Engineer: The target is an Ig-like domain-containing protein from Caenorhabditis: MDFTDHTVGSPVINRSSYFKQDFRLGYKLKLFCEASGSPRPAIVWYHRGVQVDPDHNRTIRNTMHGTTIASYLDIDPSSIGDKGEYECVATNGKGSRVKKFLTDYQY

The starting antibody Fv, with heavy (HC) and light (LC) chains each numbered sequentially, is: VH: QVQLVQSEAEVKKPGSSVKVSCKASGGTYNGFIMSWVRQAPGQGLEWMGGILYVFGVANYAQKFQGRVTITADKSTSTAYMELSSLRSEDTAVYYCARMALSLMSLDPDAGDYWGQGTLVTVSS VL: DIQMTQSPSSLSASVGDRVTITCRASQSVDYNLNWYQQKPGKAPKLLIYAASFLESGVPSRFSGSGSGTDFTLTISSLQPEDFATYYCQQDLDLFYTFGQGTKVEIK

Structure prediction before any mutation:
């Protein structure tokens, strides 16, 4: 871990899905991001530069454990419009971190 | 068009502070980090820090942690960078740069935009 | 902070030459690597993002490749307007770093 010189308690992204995330049209696309910090970070998801809002096929589920939040973005069923760049942004008042993902579909 | 206009050049004495402003005009897109990047004469680009605009939270490069403060005033669409305890080696051009969080964004105002630069000269 | 090292620091080339500049990261940045061009007295201009994608309006003679720690910017046939200093920049997270730059000069 190469950033131990930042503000104490600022977010760290511990685990996440890999950058490249291909999916099959009509099946589930799952993205995952886990962050820790003091205070515990919030995680916000973006797709193509726009914050993801839950809807009929998009759910965001967060689990919290101590100073850690794990966030799951599930898209089921997936469609052509679900491809492209995604980001999870972990933030608290002490700093922010981001993890980026690129998705594409297969037939 | 998105334009970034920075405050005028300044001459400062060692030990003082400088605060450079960067006023944005055009567009309403807010999914960006406002970065501050400096360049000493004849030297390369050096990222100092940036503020994630939507959340108002700044991150700083290790070298500048403790000396730099980056803020934004959304009511005036203006970002600020304040560097304290100035030394002669802080003489540089200071740029603000609005860098979209996602360069693959569909928003036509997303992108990579730079101010004109502000020369700060530190001399006795 | 992630260190970015460019090679060479400078080079001399003639119009029509193929130019290759390399950039090495001190740890993996996945595909989160941008290339900038800067001419004297001007702000830097983004050329390539996410290792290999051309920014709008950038000529196709520019190309980028690589992932992880090793990246390359290539100019397939150098033009008079390409004499400039080139910087790589990582944006893996919200803590960015520039390489030291590569000056491309007229031979």
């Amino acid at each position: 871990m190469d950033f131990t010189d930042h503000t104490v308690g600022s977010p760290v992204i511990n685990r996440s899905s890999y950058f490249k995330q291909d999916f099959r049209l009509g099946y589930k696309l799952k993205l995952f991001c886990e962050a820790s910090g003091s205070p515990r970070p919030a995680i916000v998801w973006y797709h193509r530069g726009v914050q993801v809002d839950p809807d009929h096929n998009r759910t965001i589920r967060n689990t919290m454990h101590g100073t850690t939040i794990a966030s799951y973005l599930d898209i089921d069923p997936s469609s052509i419009g679900d491809k492209g760049e995604y980001e999870c942004v972990a933030t608290n008042g002490k700093g922010s971190r981001v993890k980026k993902f690129l998705t594409d579909y297969q037939y | 068009q998105v334009q970034l206009v920075q405050s005028e050049a300044e001459v400062k004495k060692p030990g003082s502070s400088v605060k450079v402003s960067c006023k944005a005009s055009g567009g309403t897109y807010n999914g960006f980090i406002m970065s501050w990047v400096r360049q000493a004469p004849g030297q390369g680009l050096e990222w100092m820090g940036g503020i994630l605009y939507v959340f108002g939270v700044a991150n700083y490069a290790q070298k500048f942690q403790g000396r730099v403060t980056i803020t934004a005033d959304k009511s005036t669409s203006t970002a600020y960078m304040e560097l304290s305890s100035l030394r002669s080696e802080d003489t540089a051009v200071y740029y603000c740069a609005r860098m979209a969080l996602s360069l693959m964004s569909l928003d036509p105002d997303a992108g990579d935009y730079w101010g004109q630069g502000t020369l700060v000269t530190v001399s006795s | 902070d992630i260190q970015m090292t460019q090679s060479p620091s400078s080079l001399s080339a003639s119009v029509g030459d193929r130019v290759t500049i390399t950039c090495r990261a001190s740890q993996s940045v996945d595909y989160n690597l941008n290339w900038y061009q800067q001419k004297p007295g001007k702000a830097p201009k983004l050329l390539i993002y996410a290792a290999s994608f051309l920014e709008s309006g950038v000529p196709s003679r520019f190309s980028g490749s690589g992932s992880g720690t090793d990246f390359t910017l290539t100019i397939s046939s150098l033009q008079p307007e390409d004499f400039a200093t080139y910087y790589c920049q990582q944006d893996l997270d919200l803590f960015y770093t520039f390489g030291q730059g590569t000056k491309v000069e007229i031979k």

Analyst: All structures and outcomes here are computed, not measured, and real binding may differ.

Engineer: The first candidate has HC V57Q and M104N. What happens?

Analyst: HC Val57 rests against target Gly95, and HC Met104 against target Glu85 and Leu102. The candidate ranks worse. Both new residues make hydrogen bonds, but the Leu102 packing and three hydrogen bonds elsewhere disappear, probably outweighing the gain.

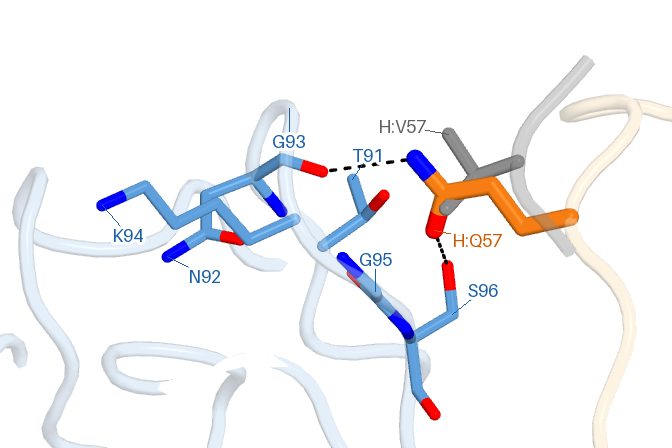
HC V57Q near target Asn92, Gly95 and Ser96, with the old side chain gray, the new one orange and target residues blue. Only one of the repeated predictions is pictured each time, with dashes for its possible hydrogen bonds; the text goes by what most predictions agree on, which may be fewer bonds.

Engineer: What about HC G31L with LC Y31W?

Analyst: HC Gly31 has no stable contact, while LC Tyr31 touches target Phe19. The modelled interface improves, making this the working design. The leucine reaches target Tyr46 and Gly49, and the tryptophan spans target Phe19 and Lys20. Both plausibly bury more nonpolar surface.

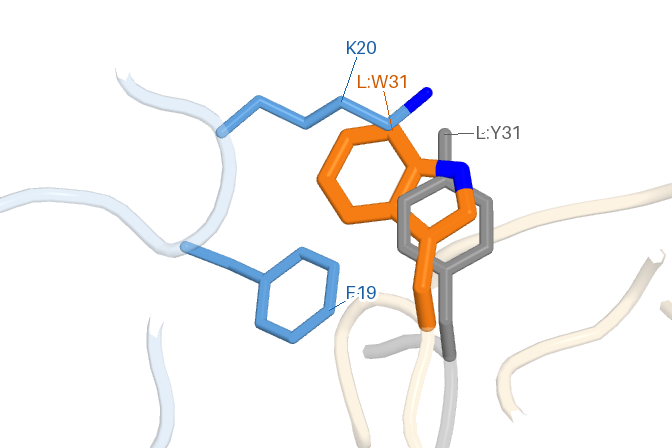
LC Y31W beside target Phe19 and Lys20.

Engineer: And HC F55R with L103Y?

Analyst: HC Phe55 covers target Val44, Val89 and Thr91; the HC Leu103 backbone hydrogen-bonds to target Glu85. This ranks far worse, with no reliable binding arrangement predicted. A charge may suit that largely nonpolar patch poorly, though the tyrosine could also be responsible.

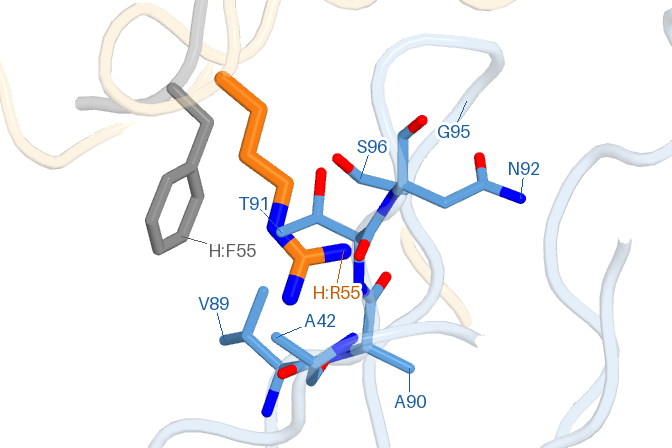
HC F55R overlaid on the earlier design's pose, near target Val89 and Thr91.

Engineer: How do HC L101R, HC L103M and LC F95Y fare?

Analyst: HC Leu101 touches target Val98, HC Leu103 bonds to target Glu85, and LC Phe95 lies against target His6 and Arg97. The trio underperforms in silico. The tyrosine keeps its contacts and the arginine pairs with target Glu87, but the Val98 packing and Glu85 bond go. An exposed salt bridge may not repay those losses.

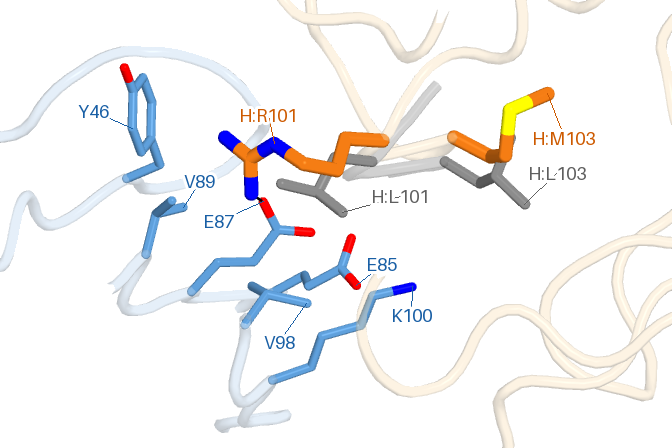
HC L101R and L103M near target Glu85, Glu87 and Val98.

Engineer: Suppose we take HC L52Q and LC D30Q?

Analyst: HC Leu52 grazes target Val89 and Ser96. LC Asp30 touches target Phe19 and forms a salt bridge with target Lys99. The pair is expected to hurt. Both glutamines keep the old surface contacts, but the bridge is gone. That loss or the added polarity at HC 52 could be responsible.

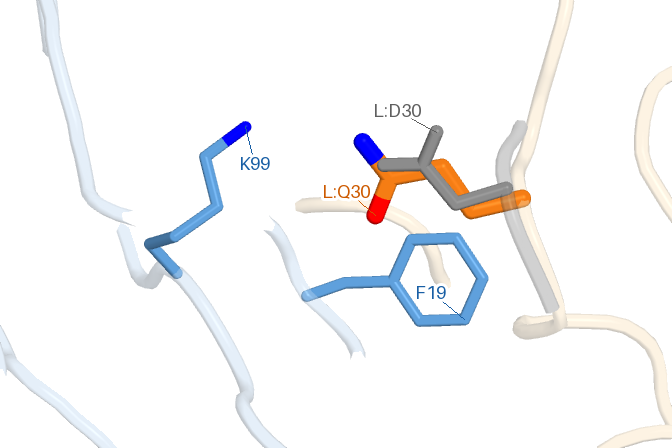
LC D30Q beside target Phe19 and Lys99.

Engineer: What of HC L103I with LC D30R?

Analyst: The old residues bond to target Glu85 and Lys99, respectively. The ranking is essentially unchanged, so the working design stays. Isoleucine keeps the backbone bond, and arginine still touches target Phe19 while putting a like charge near Lys99. That bridge appears dispensable, casting more suspicion on the earlier HC L52Q.

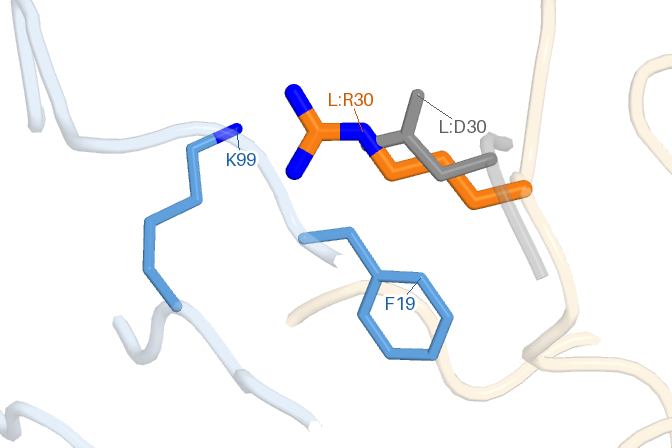
LC D30R beside target Phe19 and Lys99.

Engineer: And HC L52Y with L103D?

Analyst: HC Leu52 skims target Val89 and Ser96, and HC Leu103 has its backbone bond to target Glu85. The candidate underperforms badly in silico, and its placement is uncertain. Tyrosine might crowd the interface, or aspartate might repel Glu85.

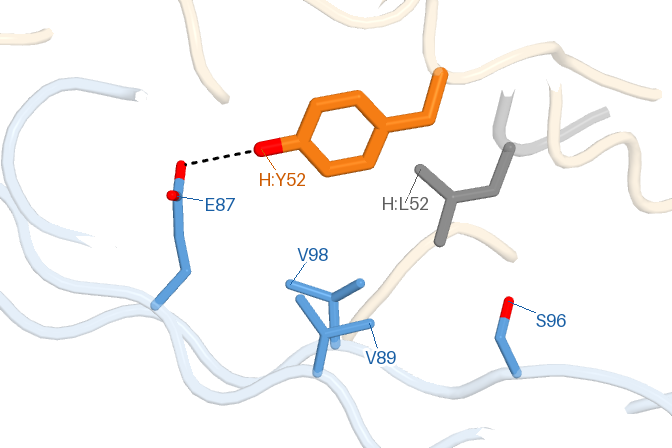
HC L52Y near target Glu87, Val89, Ser96 and Val98.

Engineer: What comes of HC L101Y and S102E?

Analyst: HC Leu101 meets target Val98, while HC Ser102 touches target Arg48 and hydrogen-bonds to target Glu85. The modelled interface deteriorates sharply. Tyrosine retains Val98, and glutamate bonds to the target Gly49 backbone but sits close to target Glu85 and Glu87. Charge repulsion is the likeliest explanation.

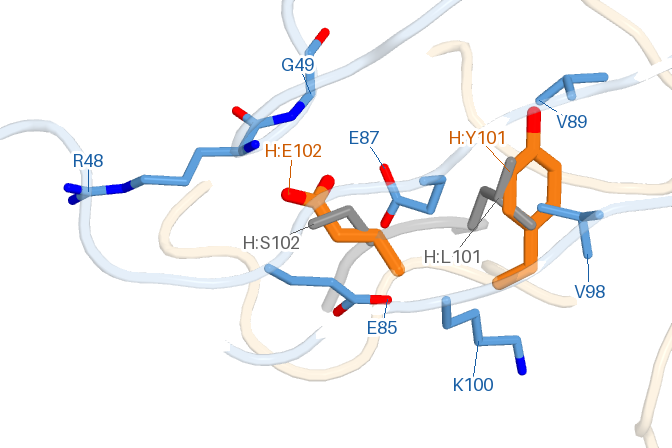
HC S102E and L101Y near target Gly49, Glu85, Glu87 and Val98.

Engineer: Consider HC M104G with LC W31Y and L94R.

Analyst: HC Met104 contacts target Glu85 and Leu102, LC Trp31 target Phe19 and Lys20, and LC Leu94 target Ser96, Arg97 and Val98. Together the changes rank far worse, leaving no dependable pose. Two packing side chains shrink and a positive charge arrives near Arg97; any of these could contribute.

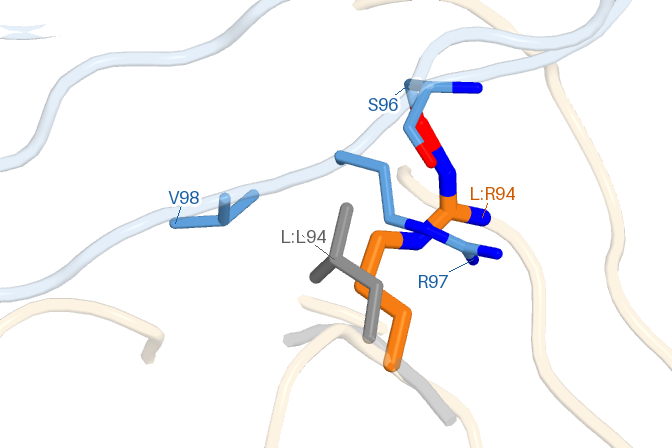
LC L94R near target Ser96, Arg97 and Val98.

Engineer: How about HC Y29L, HC F55M and LC F95N?

Analyst: HC Tyr29 touches target Gly49, HC Phe55 target Val44, Val89 and Thr91, and LC Phe95 target His6 and Arg97. This set is expected to hurt. Leucine loses contact, methionine misses Val89, and asparagine trades its packing for a hydrogen bond to His6. Removing three rings probably leaves too much surface uncovered.

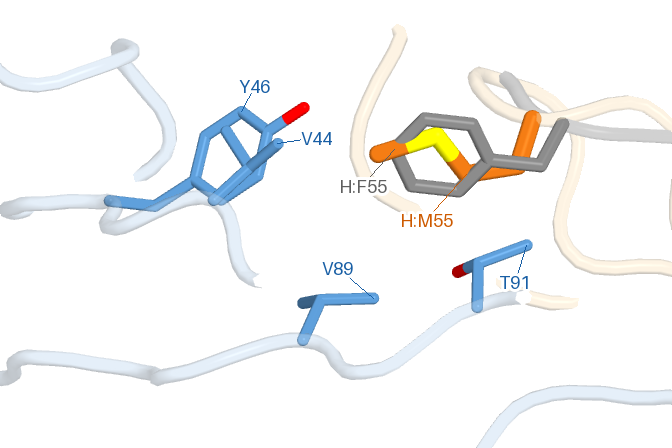
HC F55M near target Val44, Val89 and Thr91.

Engineer: And HC L52H with LC D93T?

Analyst: HC Leu52 lightly brushes target Val89 and Ser96, while LC Asp93 forms a salt bridge with target Arg97. The result ranks far worse, and no trustworthy pose emerges. Threonine cannot make that bridge, although HC 52 has also changed in other poorer candidates, so blame is uncertain.

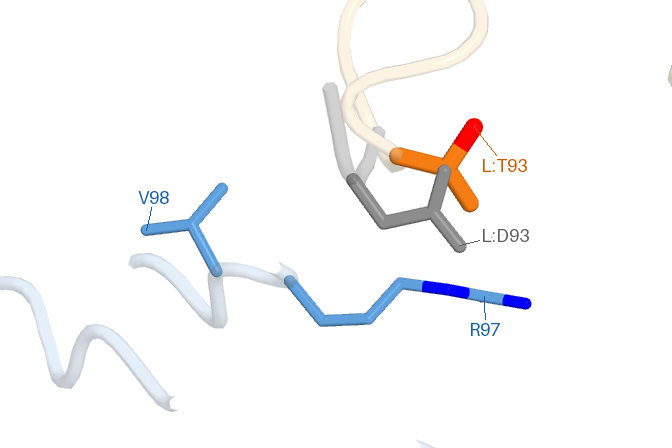
LC D93T overlaid on the earlier design's pose, near target Arg97 and Val98.

Engineer: What do HC F55H, HC N59Q and LC D91F do?

Analyst: HC Phe55 covers the patch around target Val89, HC Asn59 bonds to the target Ser96 backbone, and LC Asp91 pairs with target Lys100. The modelled interface deteriorates. Histidine adds hydrogen bonds to target Tyr46 and Thr91, glutamine keeps the Ser96 bond, and phenylalanine replaces the salt bridge with packing. Burying a polar histidine, or a lysine without its partner, may be costly.

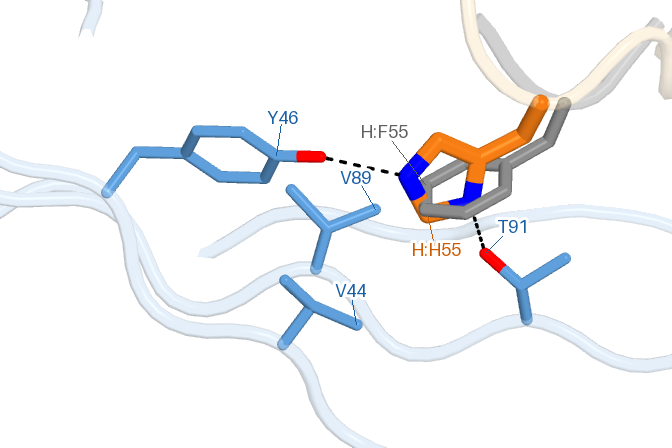
HC F55H among target Val44, Tyr46, Val89 and Thr91.

Engineer: Take HC L31V, L52G and L101F.

Analyst: HC Leu31 touches target Tyr46 and Gly49, HC Leu52 grazes target Val89 and Ser96, and HC Leu101 meets target Val98. These underperform in silico. Phenylalanine adds target Tyr46, Glu87 and Val89, but valine loses Gly49, glycine touches nothing steadily, and HC Phe55 leaves target Val44 and Thr91. The local gain seems to come with poorer packing nearby.

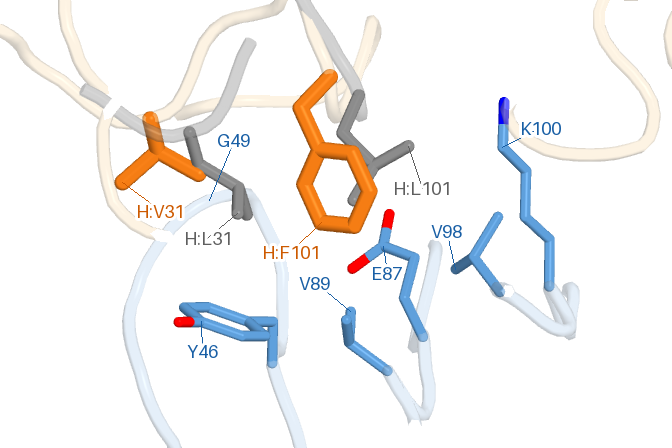
HC L101F and L31V near target Tyr46, Gly49, Val89 and Val98.

Engineer: What about HC L103R with L106D?

Analyst: HC Leu103 bonds through its backbone to target Glu85, and HC Leu106 has only marginal contact with target Arg48. This outperforms the working design in silico and replaces it. Arginine keeps the Glu85 bond, while aspartate gains both a salt bridge and a backbone hydrogen bond with Arg48. Matching the local charges probably helps, though neither change is isolated.

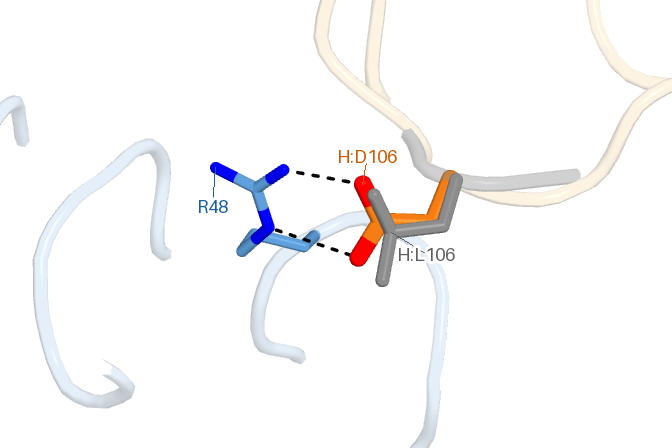
HC L106D beside target Arg48.

Engineer: And HC R103K with LC N32S and L94G?

Analyst: HC Arg103 bonds to target Glu85, LC Asn32 skims target Phe19 and Lys100, and LC Leu94 lies along target Ser96 to Val98. The combination ranks better and becomes the working design. Lysine keeps the bond, serine grazes Lys100, and glycine gives up the packing. However, LC Asp93 now pairs backbone to backbone with Val98, and LC Trp31 reaches target Leu102. Smaller side chains may let the loops settle more favorably.

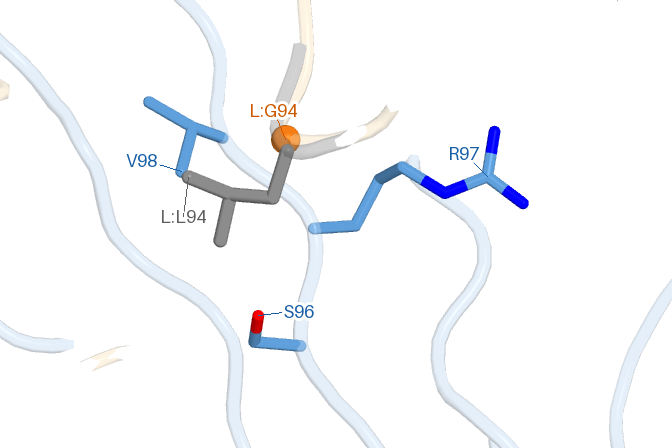
LC L94G beside target Ser96, Arg97 and Val98.

Engineer: How do LC W31Y, G94S and F95L compare?

Analyst: LC Trp31 spans target Phe19 and Leu102, LC Gly94 has no stable contact, and LC Phe95 touches target His6 and Arg97. They are expected to hurt. Serine bonds to the target Ser96 backbone, but tyrosine swaps Leu102 for target Lys20 and leucine loses His6. Backbone pairing with target Arg48 and Val98 also disappears, suggesting a looser fit.

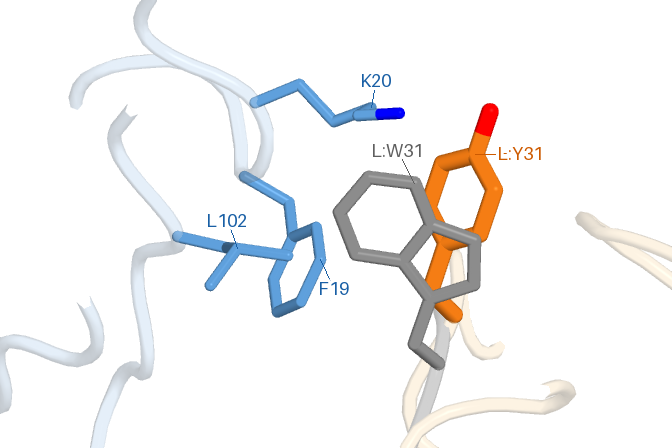
LC W31Y near target Phe19, Lys20 and Leu102.

Engineer: What happens with HC V57F and LC D91E?

Analyst: HC Val57 sits against target Gly93 and Gly95. LC Asp91 holds target Lys100 by a salt bridge and a backbone hydrogen bond. The modelled interface deteriorates severely. Phenylalanine touches more of the loop and glutamate keeps the bridge, but that backbone bond goes, as do the HC Asn59 bonds to target Ser96 and backbone pairing with target Arg48. The larger side chains may displace their neighbors.

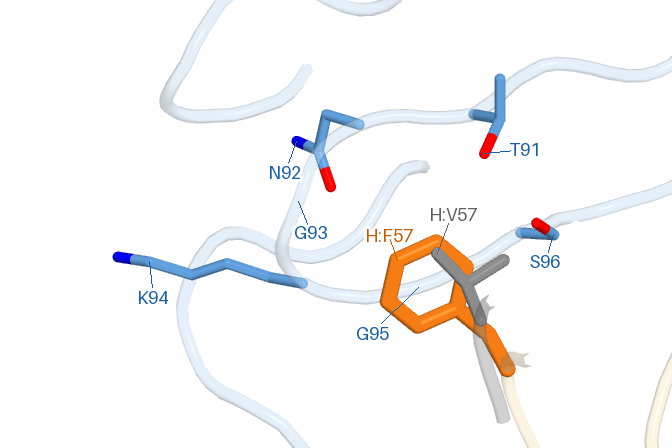
HC V57F against target Asn92, Gly93, Lys94 and Gly95.

Engineer: And HC F55M with LC D91Q?

Analyst: HC Phe55 covers target Val44, Val89 and Thr91, and LC Asp91 has its two links to target Lys100. The candidate ranks about level, so the working design stands. Methionine loses Val89, and glutamine keeps only the backbone bond. Neither the ring nor that salt bridge seems essential in this pairing.

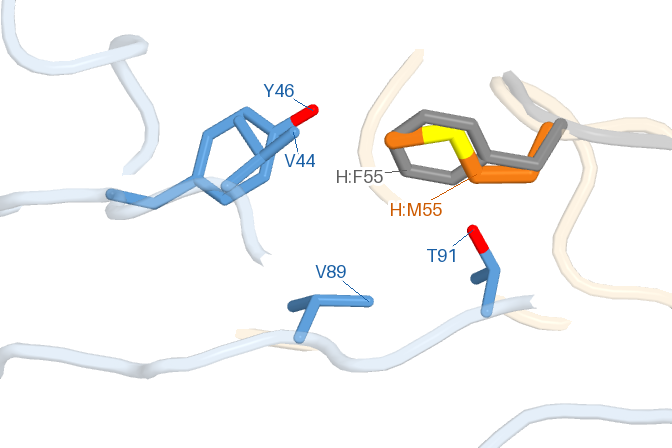
HC F55M beside target Val44, Val89 and Thr91.

Engineer: Which design comes out best overall?

Analyst: The one with HC G31L, L103K and L106D and LC Y31W, N32S and L94G. It ranks far better than the start, with a confidently predicted interface: VH: QVQLVQSEAEVKKPGSSVKVSCKASGGTYNLFIMSWVRQAPGQGLEWMGGILYVFGVANYAQKFQGRVTITADKSTSTAYMELSSLRSEDTAVYYCARMALSKMSDDPDAGDYWGQGTLVTVSS VL: DIQMTQSPSSLSASVGDRVTITCRASQSVDWSLNWYQQKPGKAPKLLIYAASFLESGVPSRFSGSGSGTDFTLTISSLQPEDFATYYCQQDLDGFYTFGQGTKVEIK

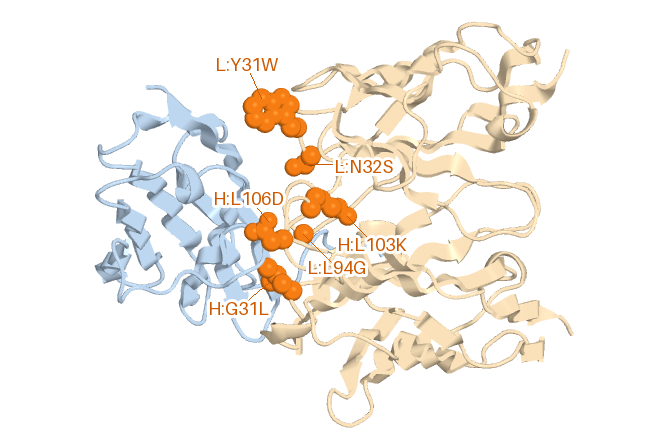
The final complex, with the target pale blue, the binder pale orange and side chains that differ from the start as orange spheres.

Engineer: So what does this target want from a binder?

Analyst: The predictions favor nonpolar cover over its strands: leucine at HC 31 for target Tyr46, phenylalanine or possibly methionine at HC 55 for target Val44 and Thr91, leucine at HC 101 for target Val98, and methionine at HC 104 for target Leu102. Aromatics suit LC 31, with tryptophan on target Phe19, and LC 95, on target His6 and Arg97.

They also favor aspartates at HC 106 and LC 93, facing target Arg48 and Arg97, while the bridges from LC 30 and LC 91 look more negotiable. Small residues at LC 32 and LC 94, and lysine at HC 103, accompany a good network of backbone bonds to target Glu85, Val98 and Lys100. HC Asn59 adds bonds to target Ser96.

They disfavor acids at HC 102 or HC 103, near the target's glutamates, as well as larger residues at HC 57 and replacing HC Leu52. Since the changes all come in groups, these preferences are inferences, and extra contacts alone do not ensure a better predicted fit.